Minibinder against a Pcc1-like KEOPS subunit: substitution notes

The target was a Pcc1-like subunit of the KEOPS complex, possibly one domain of a longer protein. KEOPS helps make a conserved modification found on many transfer RNAs. Every structure and binding outcome on this page was computed, not measured, and whether any of these designs really binds is unknown.

Target sequence: MQVTWEVRIRCEDAHHARVVNEAVARDNEGYVESRVEGNVIVARADAGSVYSLLHTLNDFLSCLSMAMEIVSTMKGDGNSSTG

Starting minibinder, 72 residues: NPPPKIPRIVVPIVTPGLRLILEVTATVLDPEGFSPELEREFLRELRKTIATFVAKIKKIGNEKAAREAANN

Folding the sequences together gives this model.
């Protein structure tokens, strides 16, 4: 059995997409291929079963939410933090 | 039997502090052993996984907006 998933995340702008993708890529360890297309993060992975697919997808979305949380709290990360 | 039958799931997430659109697709390339029962369980778990992520993102967006509203 071969299965694949693809996630597209349309961010507000290309800078946000790039910063979030860089944070996710640091945690990815290579089983997920991700890139930025404008303001969209495109990620995909292959799995040998639907159970593995669910696990890797769940793991990726967890990493993505963590990356988004970190970026949201960073005041100097591409957005003006003090005006 | 089972073609890949995962509809494209598109979820706009809009909060005062964060906006994004999540799109998830999954394709079964080699459906050996992919029964209708397994497909139903997979879709159920997939929707739960997406719902969890959506809840986390909404919380992040709301907290960011609250911080920015308090900050001046």
């Amino acid at each position: 059995m071969q299965v694949t998933w693809e996630v597209r995340i349309r961010c507000e702008d290309a800078h946000h997409a790039r910063v979030v993708n860089e944070a996710v890529a640091r945690d990815n360890e290579g089983y997920v291929e991700s890139r930025v297309e404008g303001n969209v993060i495109v990620a995909r992975a292959d799995a040998g079963s639907v159970y593995s697919l669910l696990h890797t997808l769940n793991d990726f979305l967890s990493c993505l939410s963590m990356a988004m949380e970190i970026v949201s709290t960073m005041k100097g990360d591409g957005n003006s933090s003090t005006g | 039997n089972p073609p890949p039958k995962i509809p494209r799931i598109v979820v706009p997430i809009v909060t005062p502090g964060l906006r994004l659109i999540l799109e998830v697709t999954a394709t079964v390339l080699d459906p050996e052993g992919f029964s209708p029962e397994l497909e139903r369980e997979f879709l159920r778990e997939l929707r739960k996984t997406i719902a969890t992520f959506v809840a986390k993102i909404k919380k992040i967006g709301n907290e960011k907006a609250a911080r920015e509203a308090a900050n001046n």

The site on the target had two main parts. One was a strand, Gln2 to Arg10, whose backbone was open to pairing. The other was a run of helical residues, mostly greasy, including Val50, Leu53, Leu54, Leu61, Leu64 and Met68, with polar Asn58, Ser65, Glu69 and Ser72 among them. The binder met the first with its strand 2, where residues 21, 23, 25, 27 and 29 formed backbone hydrogen bonds to the target's Arg10, Arg8, Glu6, Thr4 and Gln2, in that order. It met the second with helix 1, using Leu38, Phe42, Phe53, Ile57 and Ile60. The binder's Phe34, in the loop between them, covered the target's Met1 and Val50.

Each candidate below was compared with the parent sequence, meaning the best design up to that point.

Candidate 1. The glycine 33 to aspartate variant was predicted to keep the affinity of the parent sequence, which stayed in place. Residue 33 sits in the loop before helix 1, and both glycine and aspartate only grazed the target's Met1. Nearby, Asp30 lost its backbone bond to Gln2 and Phe34 lost Met1. The likely reason for the small effect is that this side chain had little contact to change.

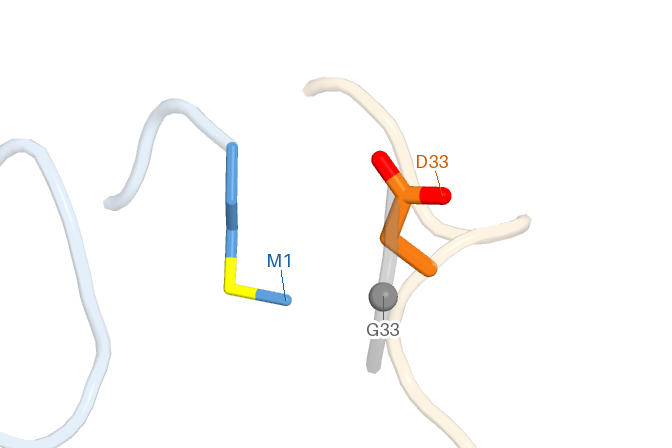
Glycine 33 to aspartate beside the target's Met1, with the old side chain in gray, the new one in orange and the target residue in blue. Each close-up shows one of several predicted models, with close polar atoms joined by dashes; the description keeps to bonds found in a majority of the models.

Candidate 2. Threonine 25 to isoleucine, leucine 29 to isoleucine and threonine 49 to isoleucine, put simply, were together expected to make this binder stick to the target more tightly. All three substitutions were carried forward. On strand 2, residues 25 and 29 kept their backbone bonds to Glu6 and Gln2, and Ile29 also reached Thr4. On helix 1, Ile49 touched Leu54 as well as Asn58. Added greasy surface may have helped, but the three came together and none can be credited alone.

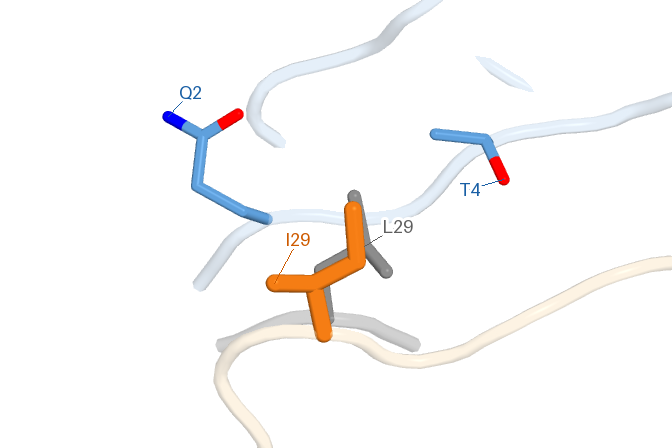
Leucine 29 to isoleucine, with the target's Gln2 and Thr4.

Candidate 3. This one combined phenylalanine 53 to glutamine, lysine 56 to serine and arginine 67 to histidine, all on helix 1. Its predicted affinity, set against the parent sequence, came out behind, so it was dropped. Phe53 had covered Leu61, Leu64 and Ser65; Gln53 hydrogen-bonded to Asn58, Ser62 and Ser65 but kept only Leu61 of the two leucines. Ser56 made little of Lys56's contact with Ser65, and His67 lost the bond from Arg67's side chain to the backbone of Ser72. A plausible reading is that new polar bonds did not repay the lost contacts.

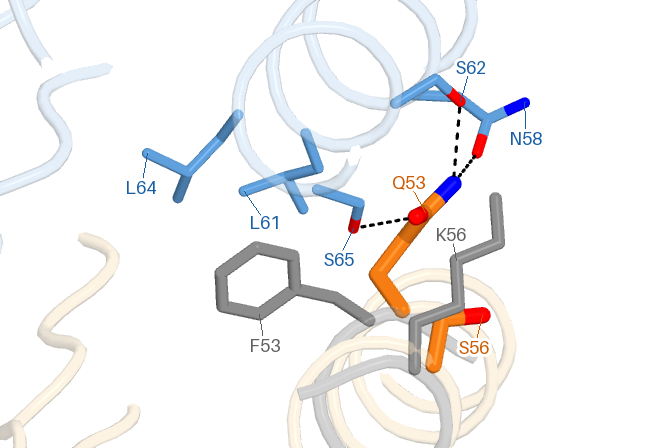
Phenylalanine 53 to glutamine and lysine 56 to serine, with the target's Asn58, Leu61, Ser62, Leu64 and Ser65.

Candidate 4. Leucine 22 to phenylalanine, phenylalanine 34 to arginine and phenylalanine 53 to arginine were evaluated together for their effect on binding, and the predicted call was strongly unfavorable. The parent sequence stood. Phe22 gained contact with Ile9 and Leu64, but Arg34 lost both Met1 and Val50. Arg53 bonded to Asn58 and touched Leu61 and Ser62, giving up Leu64 and Ser65. Two positive charges had replaced aromatic rings at greasy spots, which probably contributed, though the shares cannot be separated.

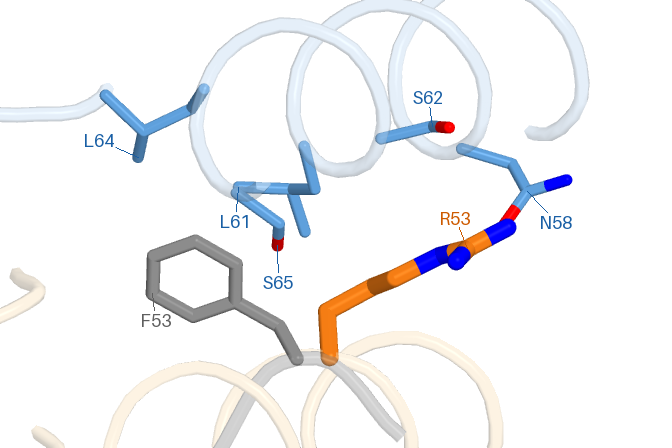
Phenylalanine 53 to arginine, with the target's Asn58, Leu61, Ser62, Leu64 and Ser65.

Candidate 5. The glutamate 68 to glutamine variant was predicted to hold the affinity of the parent sequence, neither gaining nor losing, and was not adopted. Glu68, near the end of helix 1, had no lasting contact with the target, and Gln68 made only a passing one with Asp77. Removing a negative charge there seems to have mattered little because the side chain lay outside the main contacts.

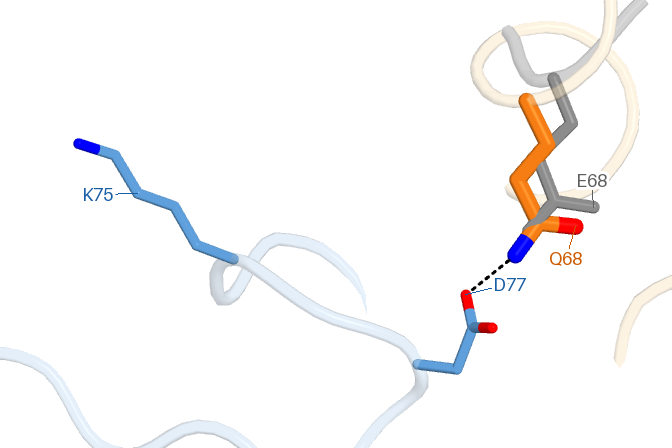
Glutamate 68 to glutamine, with the target's Lys75 and Asp77.

Candidate 6. Put simply, isoleucine 49 to glycine was expected to leave this binder sticking to the target just as before. The parent sequence kept its isoleucine. Ile49 had rested on Leu54 and Asn58, whereas Gly49, with no side chain to offer, only brushed Asn58 and Leu61. The contacts alone would have suggested a loss, and they do not explain why none was predicted.

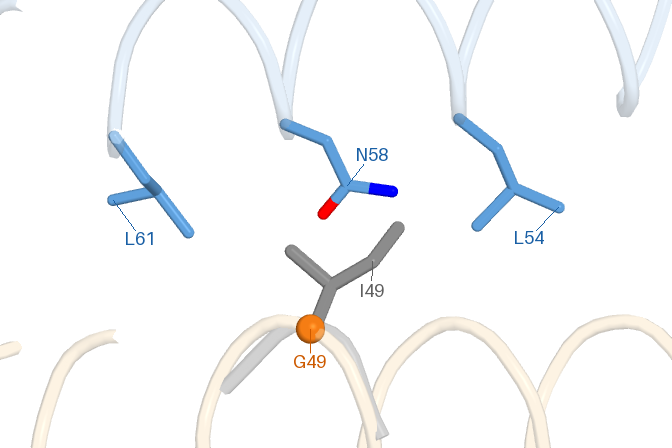
Isoleucine 49 to glycine, with the target's Leu54, Asn58 and Leu61.

Candidate 7. Here valine 28 to histidine was joined by glutamate 45 to leucine and isoleucine 60 to leucine. The variant's predicted affinity, set against the parent sequence, came out behind, and nothing was kept. The three new side chains held the old contacts: His28 with Val3, Leu45 with Leu54, and Leu60 with Met68 and Glu69. The losses lay elsewhere, as Ile29 left Thr4 and Asp30 left Gln2, backbone bond included. Putting a more polar histidine against Val3 may have hurt, but the set does not isolate it.

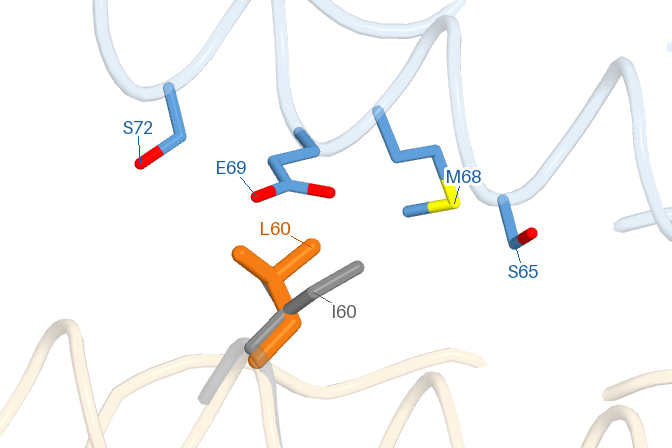
Isoleucine 60 to leucine, with the target's Ser65, Met68, Glu69 and Ser72.

Candidate 8. Isoleucine 25 to threonine, a return to the starting residue, was evaluated for its effect on binding to the target, and the predicted call was neutral. Isoleucine stayed in the parent sequence. The backbone bond to Glu6 was present either way, and the threonine side chain added a hydrogen bond to Glu6's backbone. That polar gain may have offset the smaller greasy surface.

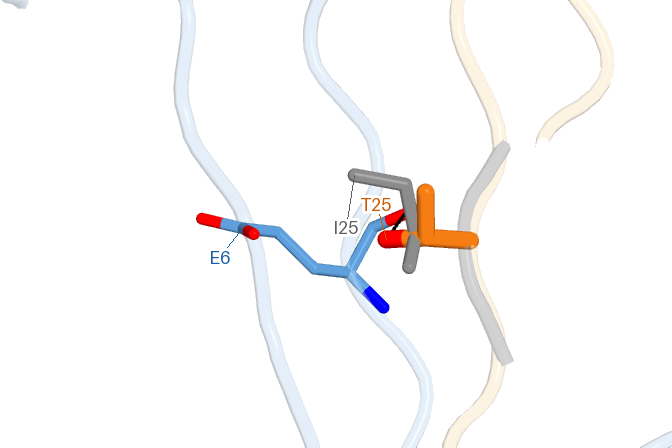
Isoleucine 25 to threonine, with the target's Glu6.

Candidate 9. The variant carrying leucine 18 to methionine, isoleucine 57 to lysine and isoleucine 60 to alanine was predicted to lose affinity for the target, and the parent sequence remained. Met18 grazed Glu12 much as Leu18 had. Lys57 still covered Ser65 and Met68 and added a side-chain bond to Ser65's backbone. Ala60, however, lost Met68 and only skimmed Glu69. The smaller residue at 60 may have cost greasy contact, though the lysine could also have contributed.

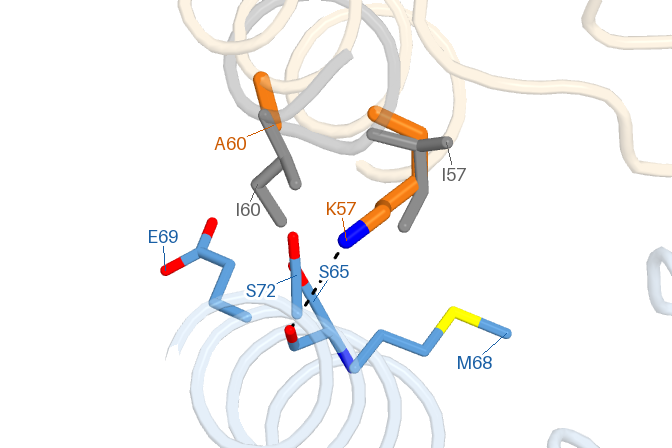
Isoleucine 57 to lysine and isoleucine 60 to alanine, with the target's Ser65, Met68, Glu69 and Ser72.

Candidate 10. Put simply, arginine 19 to lysine, valine 28 to leucine and phenylalanine 53 to leucine were together expected to make this binder stick to the target less tightly. None was kept. Lys19 preserved the backbone bond to Glu12, and Leu28 still met Val3. Leu53 held Leu61 and Ser65 but lost Leu64, while Ile57 lost Ser65. The smaller, non-aromatic side chain at 53 is a possible cause, not an isolated one.

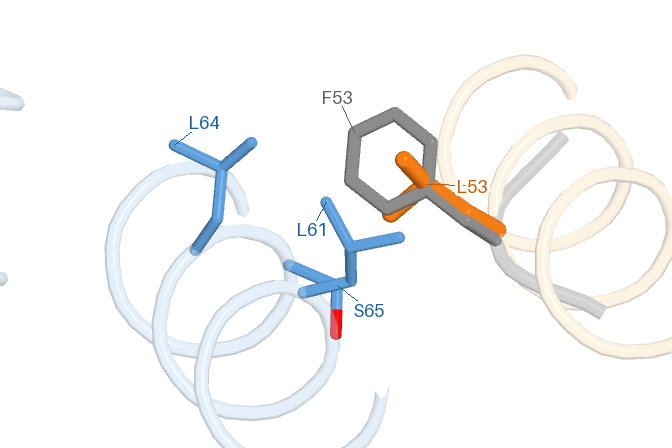
Phenylalanine 53 to leucine, with the target's Leu61, Leu64 and Ser65.

Candidate 11. The predicted affinity of the leucine 20 to valine variant, set against the parent sequence, came out even, so leucine stayed. Leu20, on strand 2, had rested firmly on Ile9 and Met68; Val20 touched both only lightly, along with Arg10. Valine is smaller but still greasy, which may be why the thinner contact was tolerated.

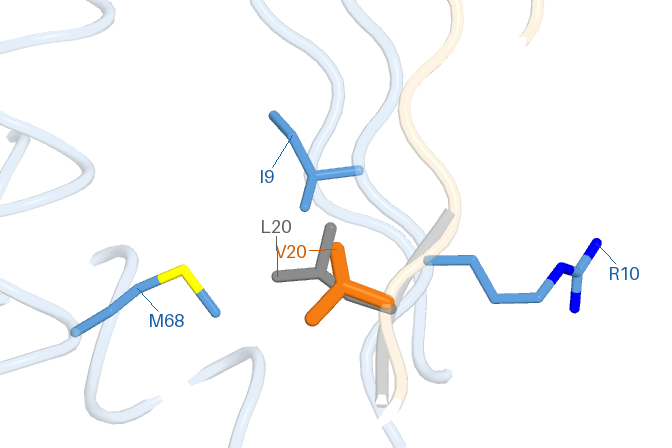
Leucine 20 to valine, with the target's Ile9, Arg10 and Met68.

Candidate 12. Arginine 19 to asparagine was evaluated for its effect on binding to the target, and the predicted call was neutral. The parent sequence was unchanged. Residue 19 opens the strand 2 contacts with a hydrogen bond from its own backbone to Glu12. That bond survived the loss of the positive side chain, which probably explains the small effect.

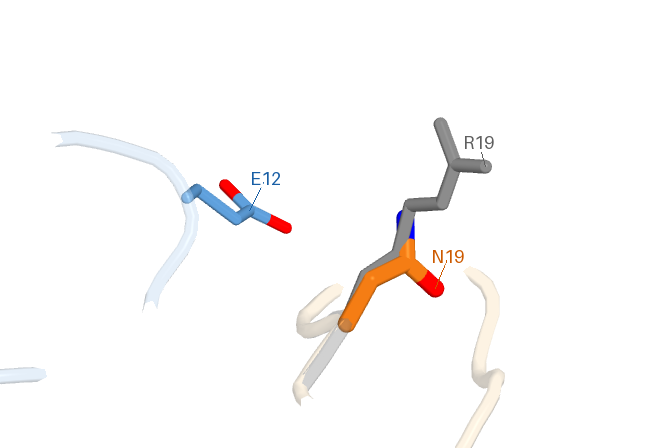
Arginine 19 to asparagine, with the target's Glu12.

Candidate 13. The glutamate 45 to valine variant was predicted to keep the affinity of the parent sequence, and glutamate was retained. Both side chains rested on Leu54 from helix 1, and Arg19 gained contact with Glu12. A greasy valine might seem the better partner for a leucine, but the contact with Leu54 was already there, so little may have been added.

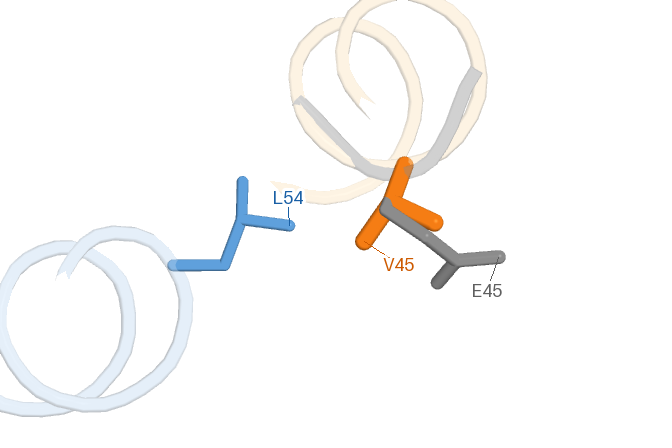
Glutamate 45 to valine, with the target's Leu54.

Candidate 14. Put simply, isoleucine 25 to tryptophan, phenylalanine 34 to leucine and phenylalanine 53 to tryptophan were together expected to make this binder stick less tightly, and the parent sequence stood. Trp25 kept its backbone bond and covered Glu6. Leu34 held Met1 but lost Val50. Trp53 kept Leu61 and Leu64, added a side-chain bond to Leu61's backbone, and lost Ser65. Ile29 and Asp30 also lost contacts with Thr4 and Gln2. The bulk of two tryptophans may have disturbed the fit, but no single substitution can be blamed.

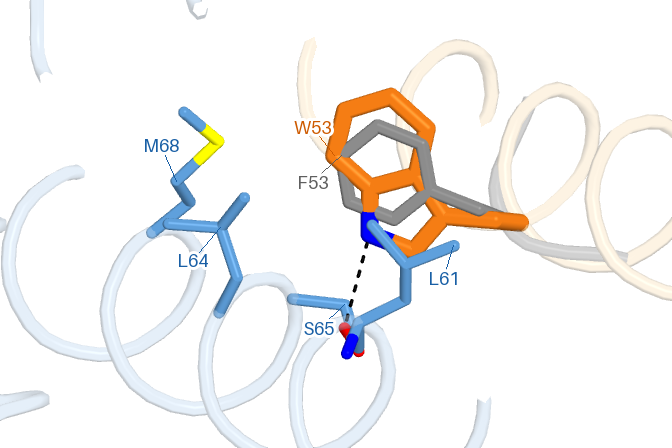
Phenylalanine 53 to tryptophan, with the target's Leu61, Leu64, Ser65 and Met68.

Candidate 15. For glutamate 23 to glutamine, leucine 38 to glutamate and arginine 67 to glycine, the combined predicted affinity, set against the parent sequence, came out behind. All three were discarded. Gln23 kept its backbone bond and its contact with Arg8. Glu38 lost Val50, and Gly67 lost the side-chain bond to Ser72's backbone. A charged residue suits greasy Val50 poorly, so position 38 is a reasonable suspect, alongside 67.

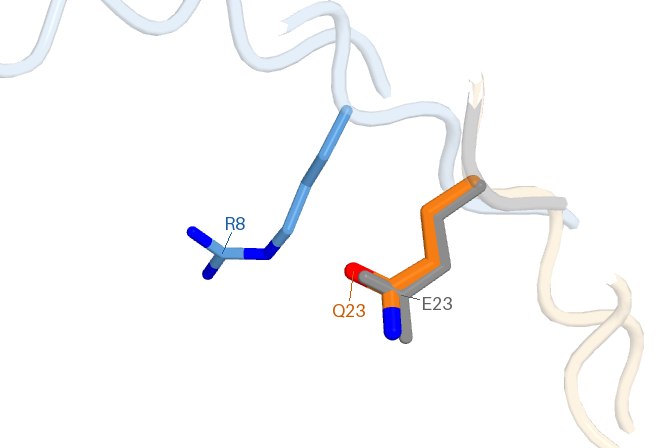
Glutamate 23 to glutamine, with the target's Arg8.

Candidate 16. Leucine 20 to aspartate, phenylalanine 53 to tyrosine and isoleucine 60 to phenylalanine were evaluated together, and the predicted call was strongly unfavorable. The parent sequence remained. Asp20 lost Ile9 and Met68, keeping a faint touch on Arg10. Tyr53 bonded to Asn58 and met Leu61 and Ser62, but lost Leu64 and Ser65. Phe60 kept Met68 and Glu69 and added Ser72. A negative charge in place of leucine at 20 was probably costly, though its share is unproven.

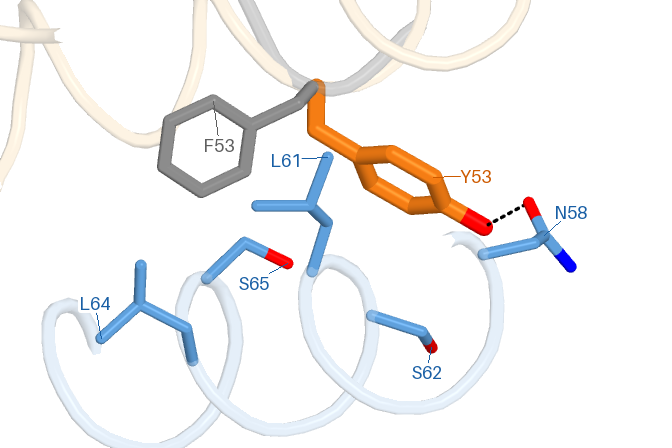
Phenylalanine 53 to tyrosine, with the target's Asn58, Leu61, Ser62, Leu64 and Ser65.

Candidate 17. The alanine 26 to valine variant was predicted to gain affinity for the target, and valine 26 was carried forward into a new parent sequence. Ala26, on strand 2, had lightly touched Thr4 and Trp5; Val26 did the same and also reached Leu53. Around it, Ile25 covered Glu6, Arg19 covered Glu12, and Asp30's side chain bonded to Met1's backbone, while Ile29 lost Thr4. As a lone substitution it owns the result, perhaps through its slightly larger greasy surface.

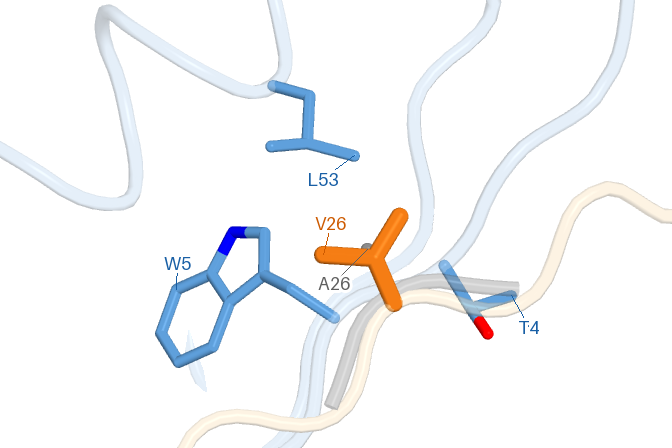
Alanine 26 to valine, with the target's Thr4, Trp5 and Leu53.

Candidate 18. Put simply, arginine 19 to asparagine, leucine 20 to valine and phenylalanine 34 to methionine were together expected to make this binder stick to the target less tightly. The parent sequence held. Asn19 kept the backbone bond to Glu12 but lost the side-chain contact. Val20 only skimmed Ile9 and Met68, and Met34 kept Met1 but lost Val50. Asp30 lost its bonds to both Met1 and Gln2. Weaker contact at several places fits the result without singling out a cause.

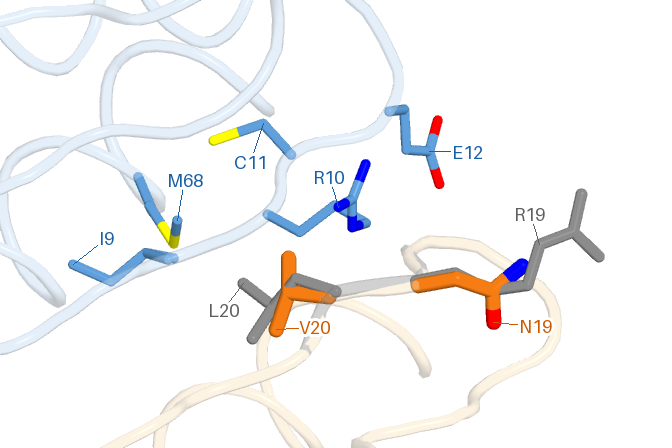
Arginine 19 to asparagine and leucine 20 to valine, with the target's Ile9, Arg10, Cys11, Glu12 and Met68.

Candidate 19. The predicted affinity of the phenylalanine 34 to methionine variant, set against the parent sequence, came out behind, and phenylalanine was kept. Met34 still met Met1 and Val50, but Asp30 lost its side-chain bond to Met1's backbone and its contact with Gln2. Loss of the aromatic ring may have weakened this corner. Because this substitution was alone, it could account for a loss in the previous candidate too.

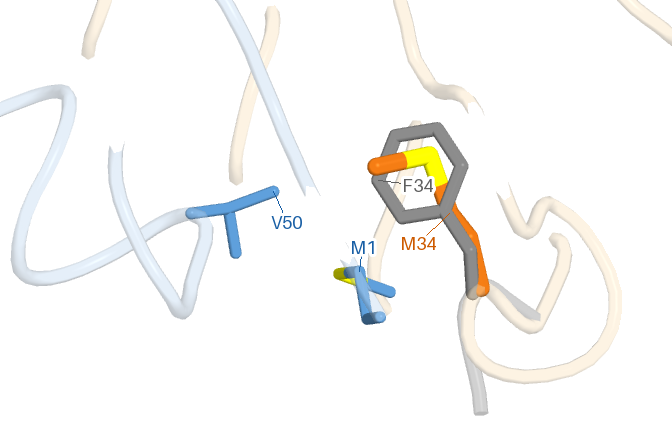
Phenylalanine 34 to methionine, with the target's Met1 and Val50.

The best design overall was therefore the parent sequence from candidate 17, with isoleucine at 25, 29 and 49 and valine at 26. It was predicted to bind far better than the starting minibinder.

Final sequence: NPPPKIPRIVVPIVTPGLRLILEVIVTVIDPEGFSPELEREFLRELRKIIATFVAKIKKIGNEKAAREAANN

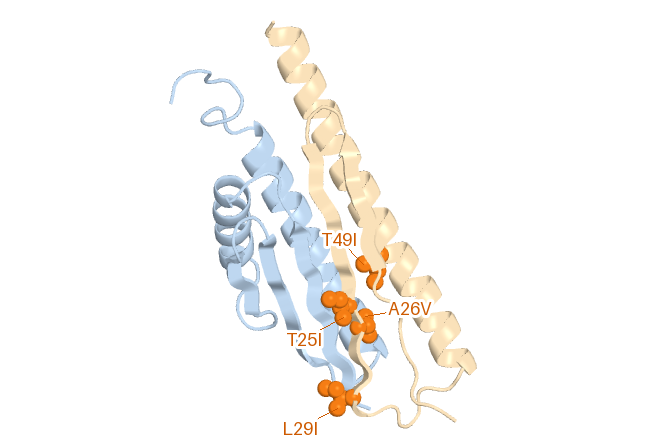
The whole final complex, with the target in pale blue, the binder in pale orange and the side chains that differ from the start as orange spheres.

What the predictions favor for this target is a strand that pairs with Gln2 to Arg10, backed by a helix with a greasy face. On the strand, the backbone bonds at 21, 23, 25, 27 and 29 form the frame. Position 26 favored valine over alanine, the clearest single gain. Position 20 calls for a greasy side chain: valine was tolerated alone, while aspartate appeared in a strongly losing set. Positions 19 and 25 were more forgiving, since asparagine and threonine there were each neutral alone.

Position 34 favored phenylalanine against Met1 and Val50. Methionine lost on its own, and leucine and arginine appeared only in losing sets. Position 53 also seems to want phenylalanine against Leu61, Leu64 and Ser65: glutamine, arginine, leucine, tryptophan and tyrosine all came in losing sets, but none was tried alone. Leucine at 38 and isoleucine at 57 and 60 are sensible to keep, with the same doubt. So is arginine at 67, for its bond to Ser72's backbone.

The things to avoid are charges facing the greasy patch, especially at 20, 34, 38 and 53, though those were tried only in groups, and trading broad greasy contact for a few polar bonds. Positions 33, 45, 49 and 68 tolerated the single changes tried, so they offer room for other needs. The binder's Glu63 still sat near the target's Glu69, a pairing of like charges that was never tested directly.